The target is a DUF3558 domain-containing protein from the bacterium Saccharothrix. Its binding site is a face of beta strands bordered by loops, with charged, polar and hydrophobic side chains on show.

Target sequence: MRRVVPLIAALALLGGCSQTMNGSASGSGSTSTEQTSGSAKPTSATKEPAKRPKTINIEGMDPCTLATDAQRAEVGLNLPPKQDPEPGRPGCSMSREDRTYSVGIYLDSTKGIETYTDPPRPNVTTLQVGGFPAVLLESTTALGLACSVIIDVSDGQLVDVQAHSLGETNVPALCRVAQPLAGAVVANLMSK

The starting design, a 91-residue helical minibinder: DERDEIERAIRRIRSFFRDLFDSDDEDDFFDLAKHFRRKLFRVLYENGVSGDSRARLEKLFKALLKNPRNEEYLDKFLEALRDVLLEIADN

This is the structural model for those sequences.
């Protein structure tokens, strides 16, 4: 026999998905933002994005300041935030102690919301966050699950709030995390 | 768009390893790395990734774990992983 693995497996599952809280840690099933009705009339004119309540320039911002400790705690993010840059894009990572999901806030000045809406994609839903045009982007890859709220803050600039897991938390639950946090981020951006 | 989904997956994996390398708990570190390795290589096997590509990723993964917090090793692993995921998507 060499069944030492069974003893390790009992404790090693702490890193697995089976001991998660079922991923229902979302703060609310709906945001304070009104979802677009989805029945926008066929327009005979040029397609224009919904109007923003204001233009927000994200250059130079620190994404780790865009949510307060309380706002992170409301969606179950109980570890300190930390810088999580991508090449060329500032980012902030916020996690749970039990590692069932994490959220990142990313500042992207390389593309506009039309990247996700034109052409339409089956995993993209349009909505509004605090009056700003936004999309909900759902991802179901074998290497992980994600739900992102991507907010159209100005021409060619996006704020991307991405909740994700390696499989411990399902996409609907990730969306219930990402949406309230995105609402908080927009509120903070508006309150300058 | 499969390219965008791959880039977003690489973002998530980068975040995962940064969290892993910030952990002070050595047992947690090895448990999580082992869990990720199991998931990754299952995906590679199920998608028919060549033995050479799997061996290359294994070498880069081991190098990454031996050099925690070194962004150069993380970048090398993620670049190789991105290439493999694009290859799978290209079928």
């Amino acid at each position: 026999m060499r069944r030492v693995v069974p003893l390790i497996a009992a404790l090693a599952l702490l890193g697995g998905c089976s001991q998660t809280m079922n991923g229902s840690a979302s703060g609310s099933g709906s945001t304070s933002t009104e979802q677009t009705s989805g029945s926008a009339k066929p327009t005979s004119a040029t397609k224009e994005p919904a109007k923003r309540p204001k233009t927000i320039n994200i250059e130079g911002m620190d994404p780790c300041t865009l949510a307060t400790d309380a706002q992170r705690a409301e969606v179950g993010l109980n570890l300190p935030p930390k810088q999580d840059p991508e090449p060329g894009r500032p980012g902030c990572s916020m996690s749970r102690e039990d590692r069932t999901y994490s959220v990142g806030i990313y500042l992207d000045s390389t593309k506009g919301i039309e990247t996700y809406t034109d052409p339409p994609r089956p995993n993209v839903t349009t909505l509004q966050v605090g009056g700003f045009p936004a999309v909900l982007l759902e991802s179901t890859t074998a290497l992980g699950l994600a739900c992102s709220v991507i907010i159209d803050v100005s021409d060619g600039q996006l704020v991307d709030v991405q909740a994700h897991s390696l499989g411990e938390t399902n996409v609907p639950a990730l969306c219930r995390v990402a949406q309230p946090l995105a609402g908080a981020v927009v509120a903070n951006l508006m309150s300058k | 768009d499969e390219r965008d989904e791959i880039e977003r997956a690489i973002r998530r994996i980068r975040s995962f390893f940064r969290d892993l390398f910030d952990s002070d708990d050595e047992d947690d570190f090895f448990d999580l790395a082992k869990h990720f390795r199991r998931k990754l290589f299952r995906v590679l096997y199920e998608n028919g990734v060549s033995g050479d590509s799997r061996a290359r990723l294994e070498k880069l993964f081991k190098a990454l774990l031996k050099n925690p917090r070194n962004e150069e090793y993380l970048d090398k692993f993620l670049e190789a992983l991105r290439d493999v995921l694009l290859e799978i998507a290209d079928n």

Every structure and binding outcome described here comes from a predictive model, and none has been measured.

At the start, binder helix 1 makes most of the contacts, many through arginines, while helices 2 and 4 touch target Leu143. Each mutant is built on and compared with the incumbent, the best design so far.

## Mutant 1: R11Q+R12Y

R11Q+R12Y is predicted to be harmful. In binder helix 1, Arg11 forms salt bridges with target Glu86 and Asp160, whereas the neutral glutamine only rests against target Tyr106. Binder Tyr12 keeps the old contact with target His164 but trades Ala146 and Gln162 for Leu166 as the binder shifts. Losing the charge pairing is a plausible cost, though either mutation could be responsible.

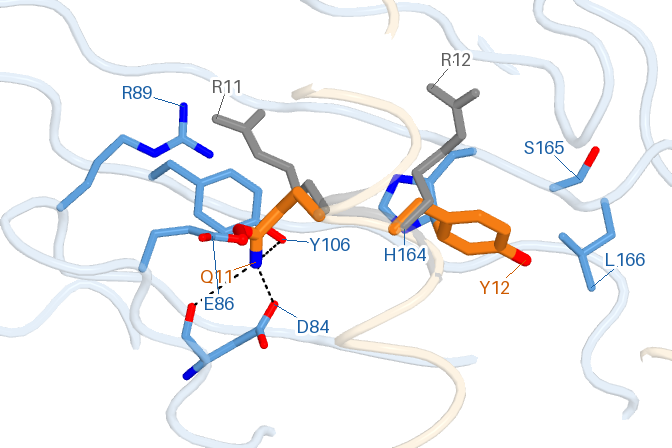
R11Q+R12Y near target Glu86, Tyr106 and His164, with the old binder laid onto the new pose, old side chains gray, new ones orange and target residues blue. In every panel, a dashed line is a polar contact in that particular model; the text counts only contacts that most of the models share.

## Mutant 2: R18V+D19H

With R18V+D19H, the design is far less likely to bind, by the model. Binder Arg18 and Asp19 pair with target Asp84 and Lys82 respectively, and hydrogen-bond to the target's Pro85 backbone and Ser95. Valine and a mostly neutral histidine erase this complementary pattern of charges, which may be why the model cannot place the mutant reliably.

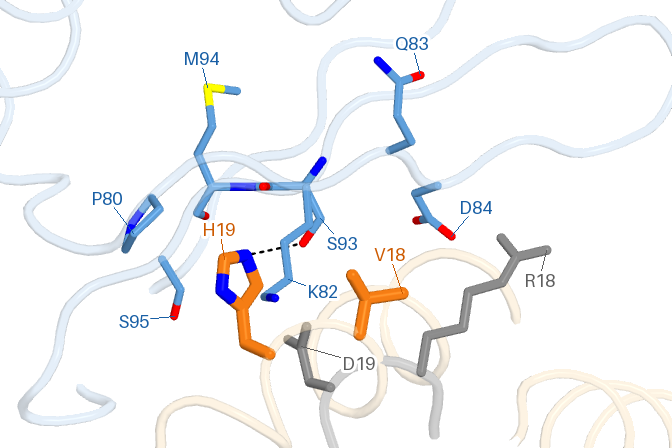
R18V+D19H beside target Lys82, Asp84 and Ser95.

## Mutant 3: R12K+D31K

The model rates R12K+D31K as harmful. Like the arginine before it, binder Lys12 touches target Ala146 and His164, but it leaves Gln162 and hydrogen-bonds to the Gly144 backbone. Binder Arg8 also loses its bond to target Gln162. Position 31, in helix 2, has no lasting contact either way, so keeping a positive charge at position 12 seems insufficient to replace arginine.

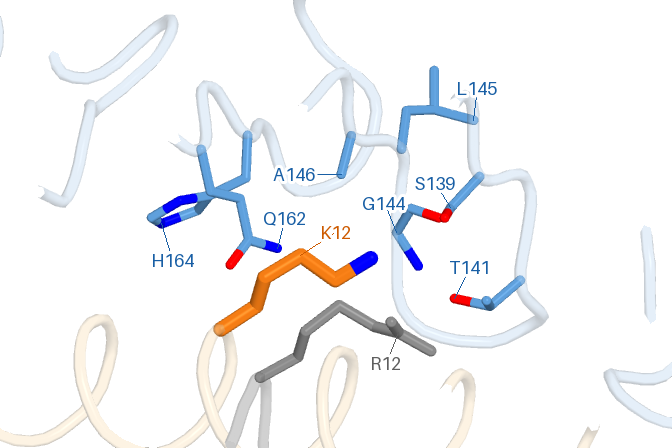
R12K among target Gly144, Ala146, Gln162 and His164.

## Mutant 4: R12Q+R18F

R12Q+R18F makes binding far less likely, by the model. It removes the arginine lying against target Ala146, Gln162 and His164, along with the one paired with target Asp84. Phenylalanine cannot replace that salt bridge, but with no trustworthy arrangement for the complex, the new contacts are unknown.

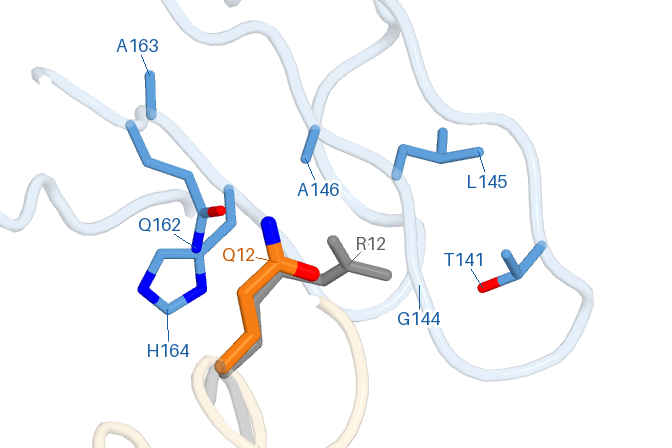
R12Q laid onto the earlier design's pose, near target Ala146, Gln162 and His164.

## Mutant 5: A9E+L32K

A9E+L32K is predicted to be helpful. Binder Ala9 has no stable partner, while the longer glutamate reaches from helix 1 to hydrogen-bond with target Thr141 and lean on Leu143. In helix 2, Lys32 gives up the leucine's contact with target Arg99, whose salt bridge moves from binder Asp28 to Asp19. The new hold on the Thr141 loop may explain the gain, although the mutations are not tested apart. Both carry forward in the new incumbent.

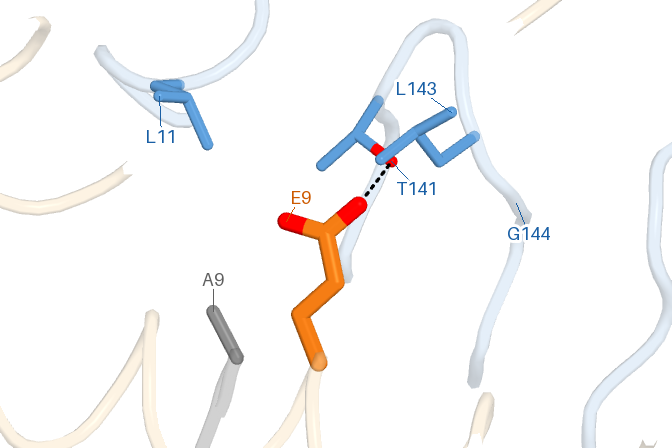
A9E next to target Thr141, Leu143 and Gly144.

## Mutant 6: R12N+D28L

Adding R12N+D28L gives a design more likely to bind, by the model. The compact Asn12 stays against target His164 and hydrogen-bonds to Gln162, which binder Arg8 releases. In helix 2, Leu28 lies against target Arg99, where the aspartate no longer had a partner.

As the binder resettles, its Lys32 pairs with target Glu168, its Phe36 meets target Leu166, and its Leu81 meets target Leu143. The benefit may lie in this broader fit. This mutant becomes the incumbent, carrying A9E+R12N+D28L+L32K.

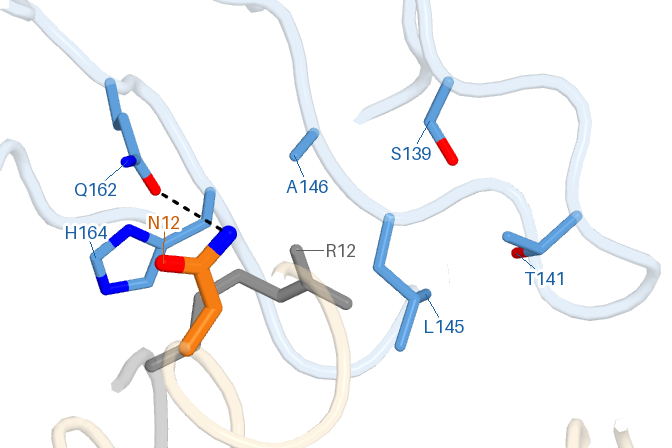
R12N facing target Gln162 and His164.

## Mutant 7: F36K+R38S

The prediction for F36K+R38S is strongly harmful. In helix 2, Phe36 sits against target Leu143 and Leu166. Lysine still touches both and even hydrogen-bonds to their backbones, but placing a charge between leucines probably costs more than those bonds return. Binder position 38 has no regular target contact before or after, though an indirect effect remains possible.

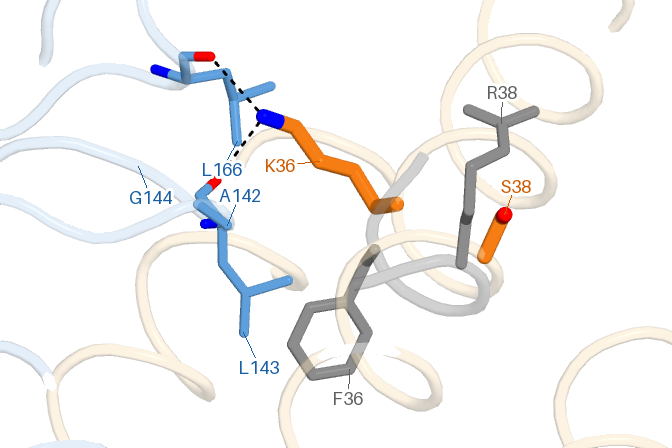
F36K+R38S with target Leu143 and Leu166, the old binder laid onto the new pose.

## Mutant 8: R11K+F17Y

R11K+F17Y leaves the design less likely to bind, by the model. In this incumbent, Arg11 touches target Glu86 and sits near the like-charged Arg89. Lysine keeps Glu86 and adds target Tyr106 and a hydrogen bond to Gln162. Binder Tyr17, however, loses the phenylalanine's contact with target Leu166, and binder Val43 comes off target Leu143. The lost hydrophobic packing may outweigh the polar gains.

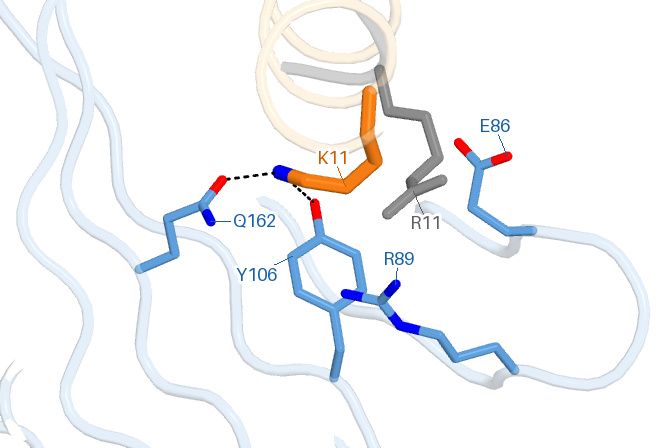
R11K among target Glu86, Arg89, Tyr106 and Gln162.

## Mutant 9: R18Y+L81K

R18Y+L81K is predicted to be very harmful, and no dependable complex emerges. Leu81, in binder helix 4, touches target Leu143, so lysine there could disturb the hydrophobic patch or the binder's own fold. Binder Arg18 has no persistent partner in this incumbent, so its contacts cannot explain any part it plays.

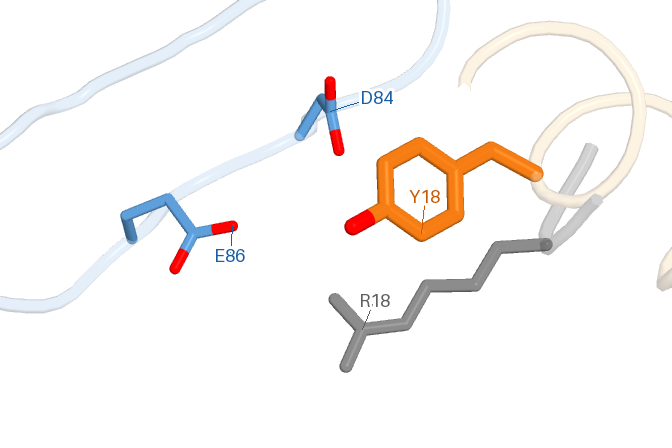
R18Y laid onto the earlier design's pose, near target Asp84 and Glu86.

## Mutant 10: E5H+F16Y

By the model, E5H+F16Y lowers the likelihood of binding. Binder Glu5 hydrogen-bonds to target Asn123 and Thr140, whereas histidine just rests on Thr141. Binder Phe16 nestles among target Arg99, Tyr101, Ser102, His164, Ser165 and Leu166. Tyrosine retains only Arg99 and Leu166 while bonding to target Glu168, suggesting that its hydroxyl fits poorly in the original niche. Either loss could matter.

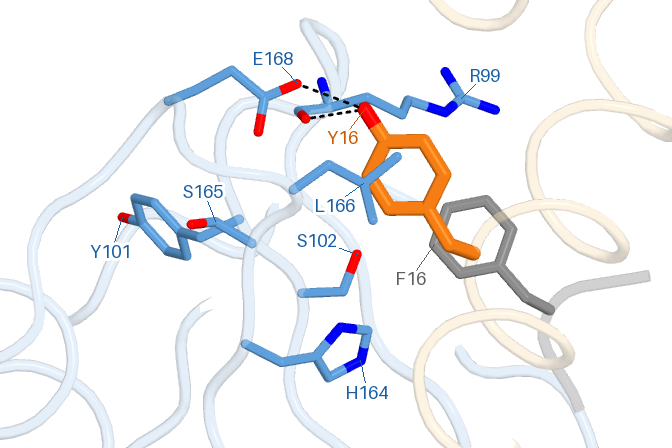
F16Y beside target Arg99, Tyr101, Leu166 and Glu168.

## Mutant 11: E9D+F36H

E9D+F36H is predicted to be harmless but no help, so the incumbent stays. The shorter Asp9 keeps target Thr141 and Leu143 but loses the glutamate's hydrogen bonds to the Gly144 and Leu145 backbone. Binder His36 leaves target Leu143, stays on Leu166 and bonds to Glu168. A largely uncharged ring may stand in for phenylalanine more easily than lysine does.

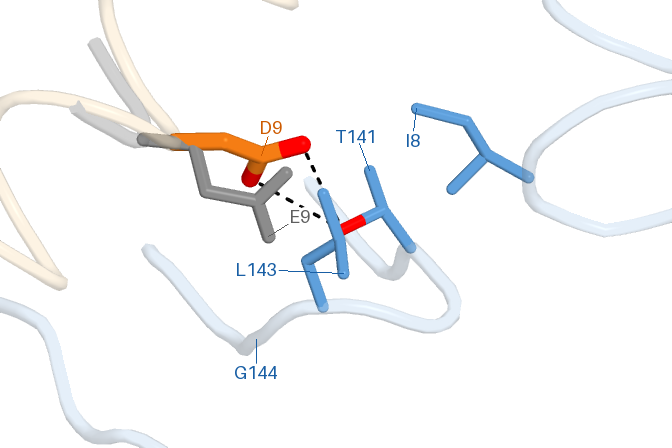
E9D near target Thr141 and Leu143, the old binder laid onto the new pose.

## Mutant 12: I6S+E9L

With I6S+E9L, the model finds binding about as likely as before, and neither mutation is kept. Binder Ile6 only grazes target Thr141, so serine gives up little. Binder Leu9 touches target Leu143 without any of the glutamate's hydrogen bonds. Those bonds thus appear dispensable, perhaps offset by hydrophobic contact or by new bonds elsewhere, such as binder Ser15 to target Ser93.

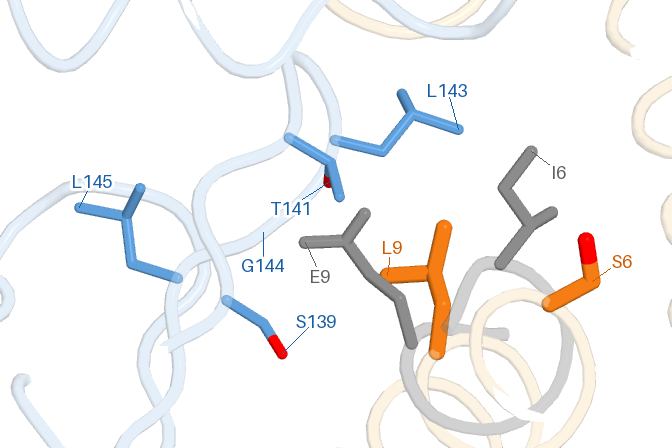
I6S+E9L alongside target Thr141, Leu143 and Leu145.

## Mutant 13: E9D+V43W

E9D+V43W comes out as harmful in the prediction. Binder Asp9 holds only target Thr141. In helix 2, Val43 fits against target Ala142 and Leu143, but tryptophan merely brushes Ala142, and binder Lys39 and Leu81 also lose their packing against Leu143. Since E9D is tolerated in mutant 11, the bulky ring is the likelier cause, though it is not isolated.

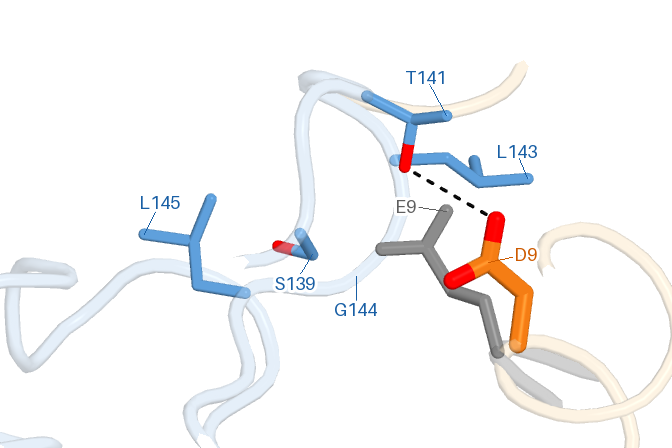
E9D with target Thr141, Gly144 and Leu145.

## Mutant 14: N12K+G51F

The N12K+G51F design is less likely to bind, by the model. Binder Lys12 stays on target His164 but exchanges the asparagine's bond to Gln162 for bonds to Thr141 and the Gly144 backbone. Position 51, in helix 3, makes no sustained contact in either form. As in mutant 3, lysine turns toward the loop, which seems a poor trade for target Gln162.

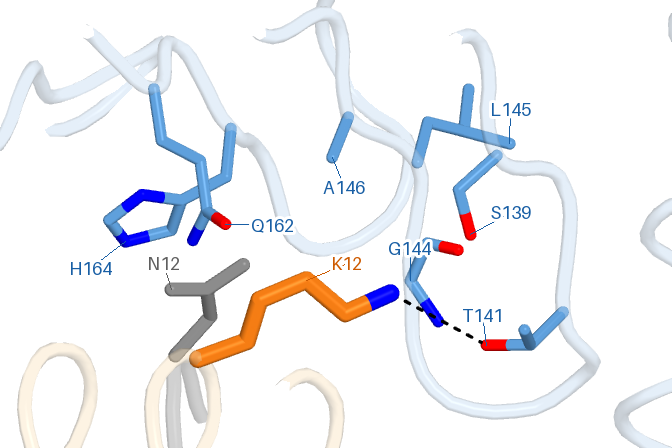
N12K among target Thr141, Gly144, Gln162 and His164.

## Mutant 15: F16H+H35N

F16H+H35N is predicted to be harmful. Binder His16 abandons the phenylalanine's contacts with target Arg99, Tyr101, Ser102 and His164 and engages the Thr141 loop instead. In helix 2, Asn35 loses the histidine's contact with target Glu168 and only skims Ala142. Together with mutant 10, this suggests that position 16 prefers a nonpolar ring.

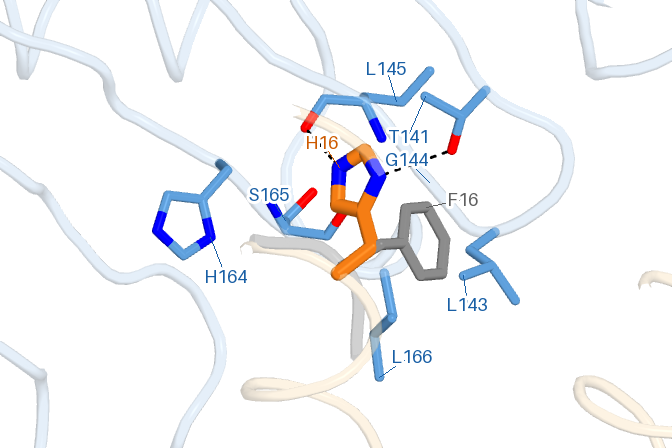
F16H near target Thr141, Leu145 and Leu166, the old binder laid onto the new pose.

## Mutant 16: R11E+R54E

After R11E+R54E, binding is far less likely, by the model, which finds no convincing placement. Glutamate at binder position 11 could relieve repulsion from target Arg89, but it would face the acidic Glu86. Arg54, in binder helix 3, has no steady partner on the target, so any effect there presumably acts through the fold or overall charge.

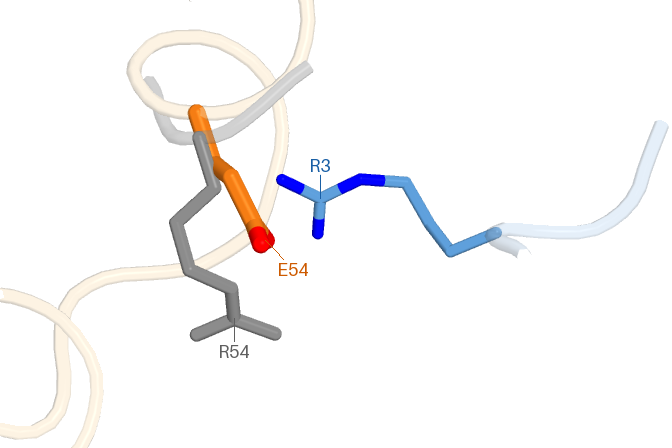
R54E laid onto the earlier design's pose, with target Arg3.

## The resulting design

The best design is mutant 6, which carries A9E+R12N+D28L+L32K. By the model, it is far more likely to bind than the starting design, and its interface is predicted with confidence.

Final sequence: DERDEIEREIRNIRSFFRDLFDSDDEDLFFDKAKHFRRKLFRVLYENGVSGDSRARLEKLFKALLKNPRNEEYLDKFLEALRDVLLEIADN

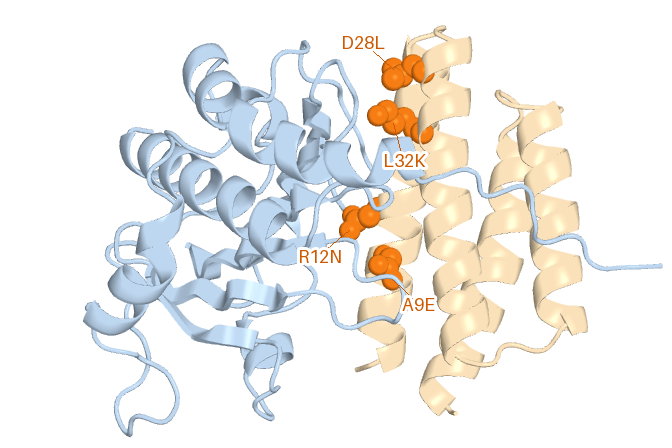
The whole final complex, with the target pale blue, the binder pale orange and side chains that differ from the start as orange spheres.

## What this target wants

Because mutations come in pairs, preferences at single positions are inferences. Along binder helix 1, the predictions favor matched polar groups: Glu5 by target Asn123 and Thr140, Arg8 by target Asp160, Arg11 by target Glu86, a short amide at position 12 by target Gln162, and Asp19 by target Lys82 and Arg99. Position 9 seems to accept glutamate, aspartate or leucine, all of which reach the target's Thr141 loop.

The predictions also favor nonpolar packing: binder Phe16 beside target Tyr101 and His164, binder Leu28 on target Arg99, binder Phe17 and Phe36 on target Leu166, and binder Leu40, Val43, Leu81 and Leu85 around target Leu143.

They disfavor lysine at binder positions 12, 36 and 81, polar rings at 16, great bulk at 43 and an acid at 11. Binder Arg18 is also best kept: although it has no lasting contact in the final complex, every mutant that replaces it is predicted to be far less likely to bind.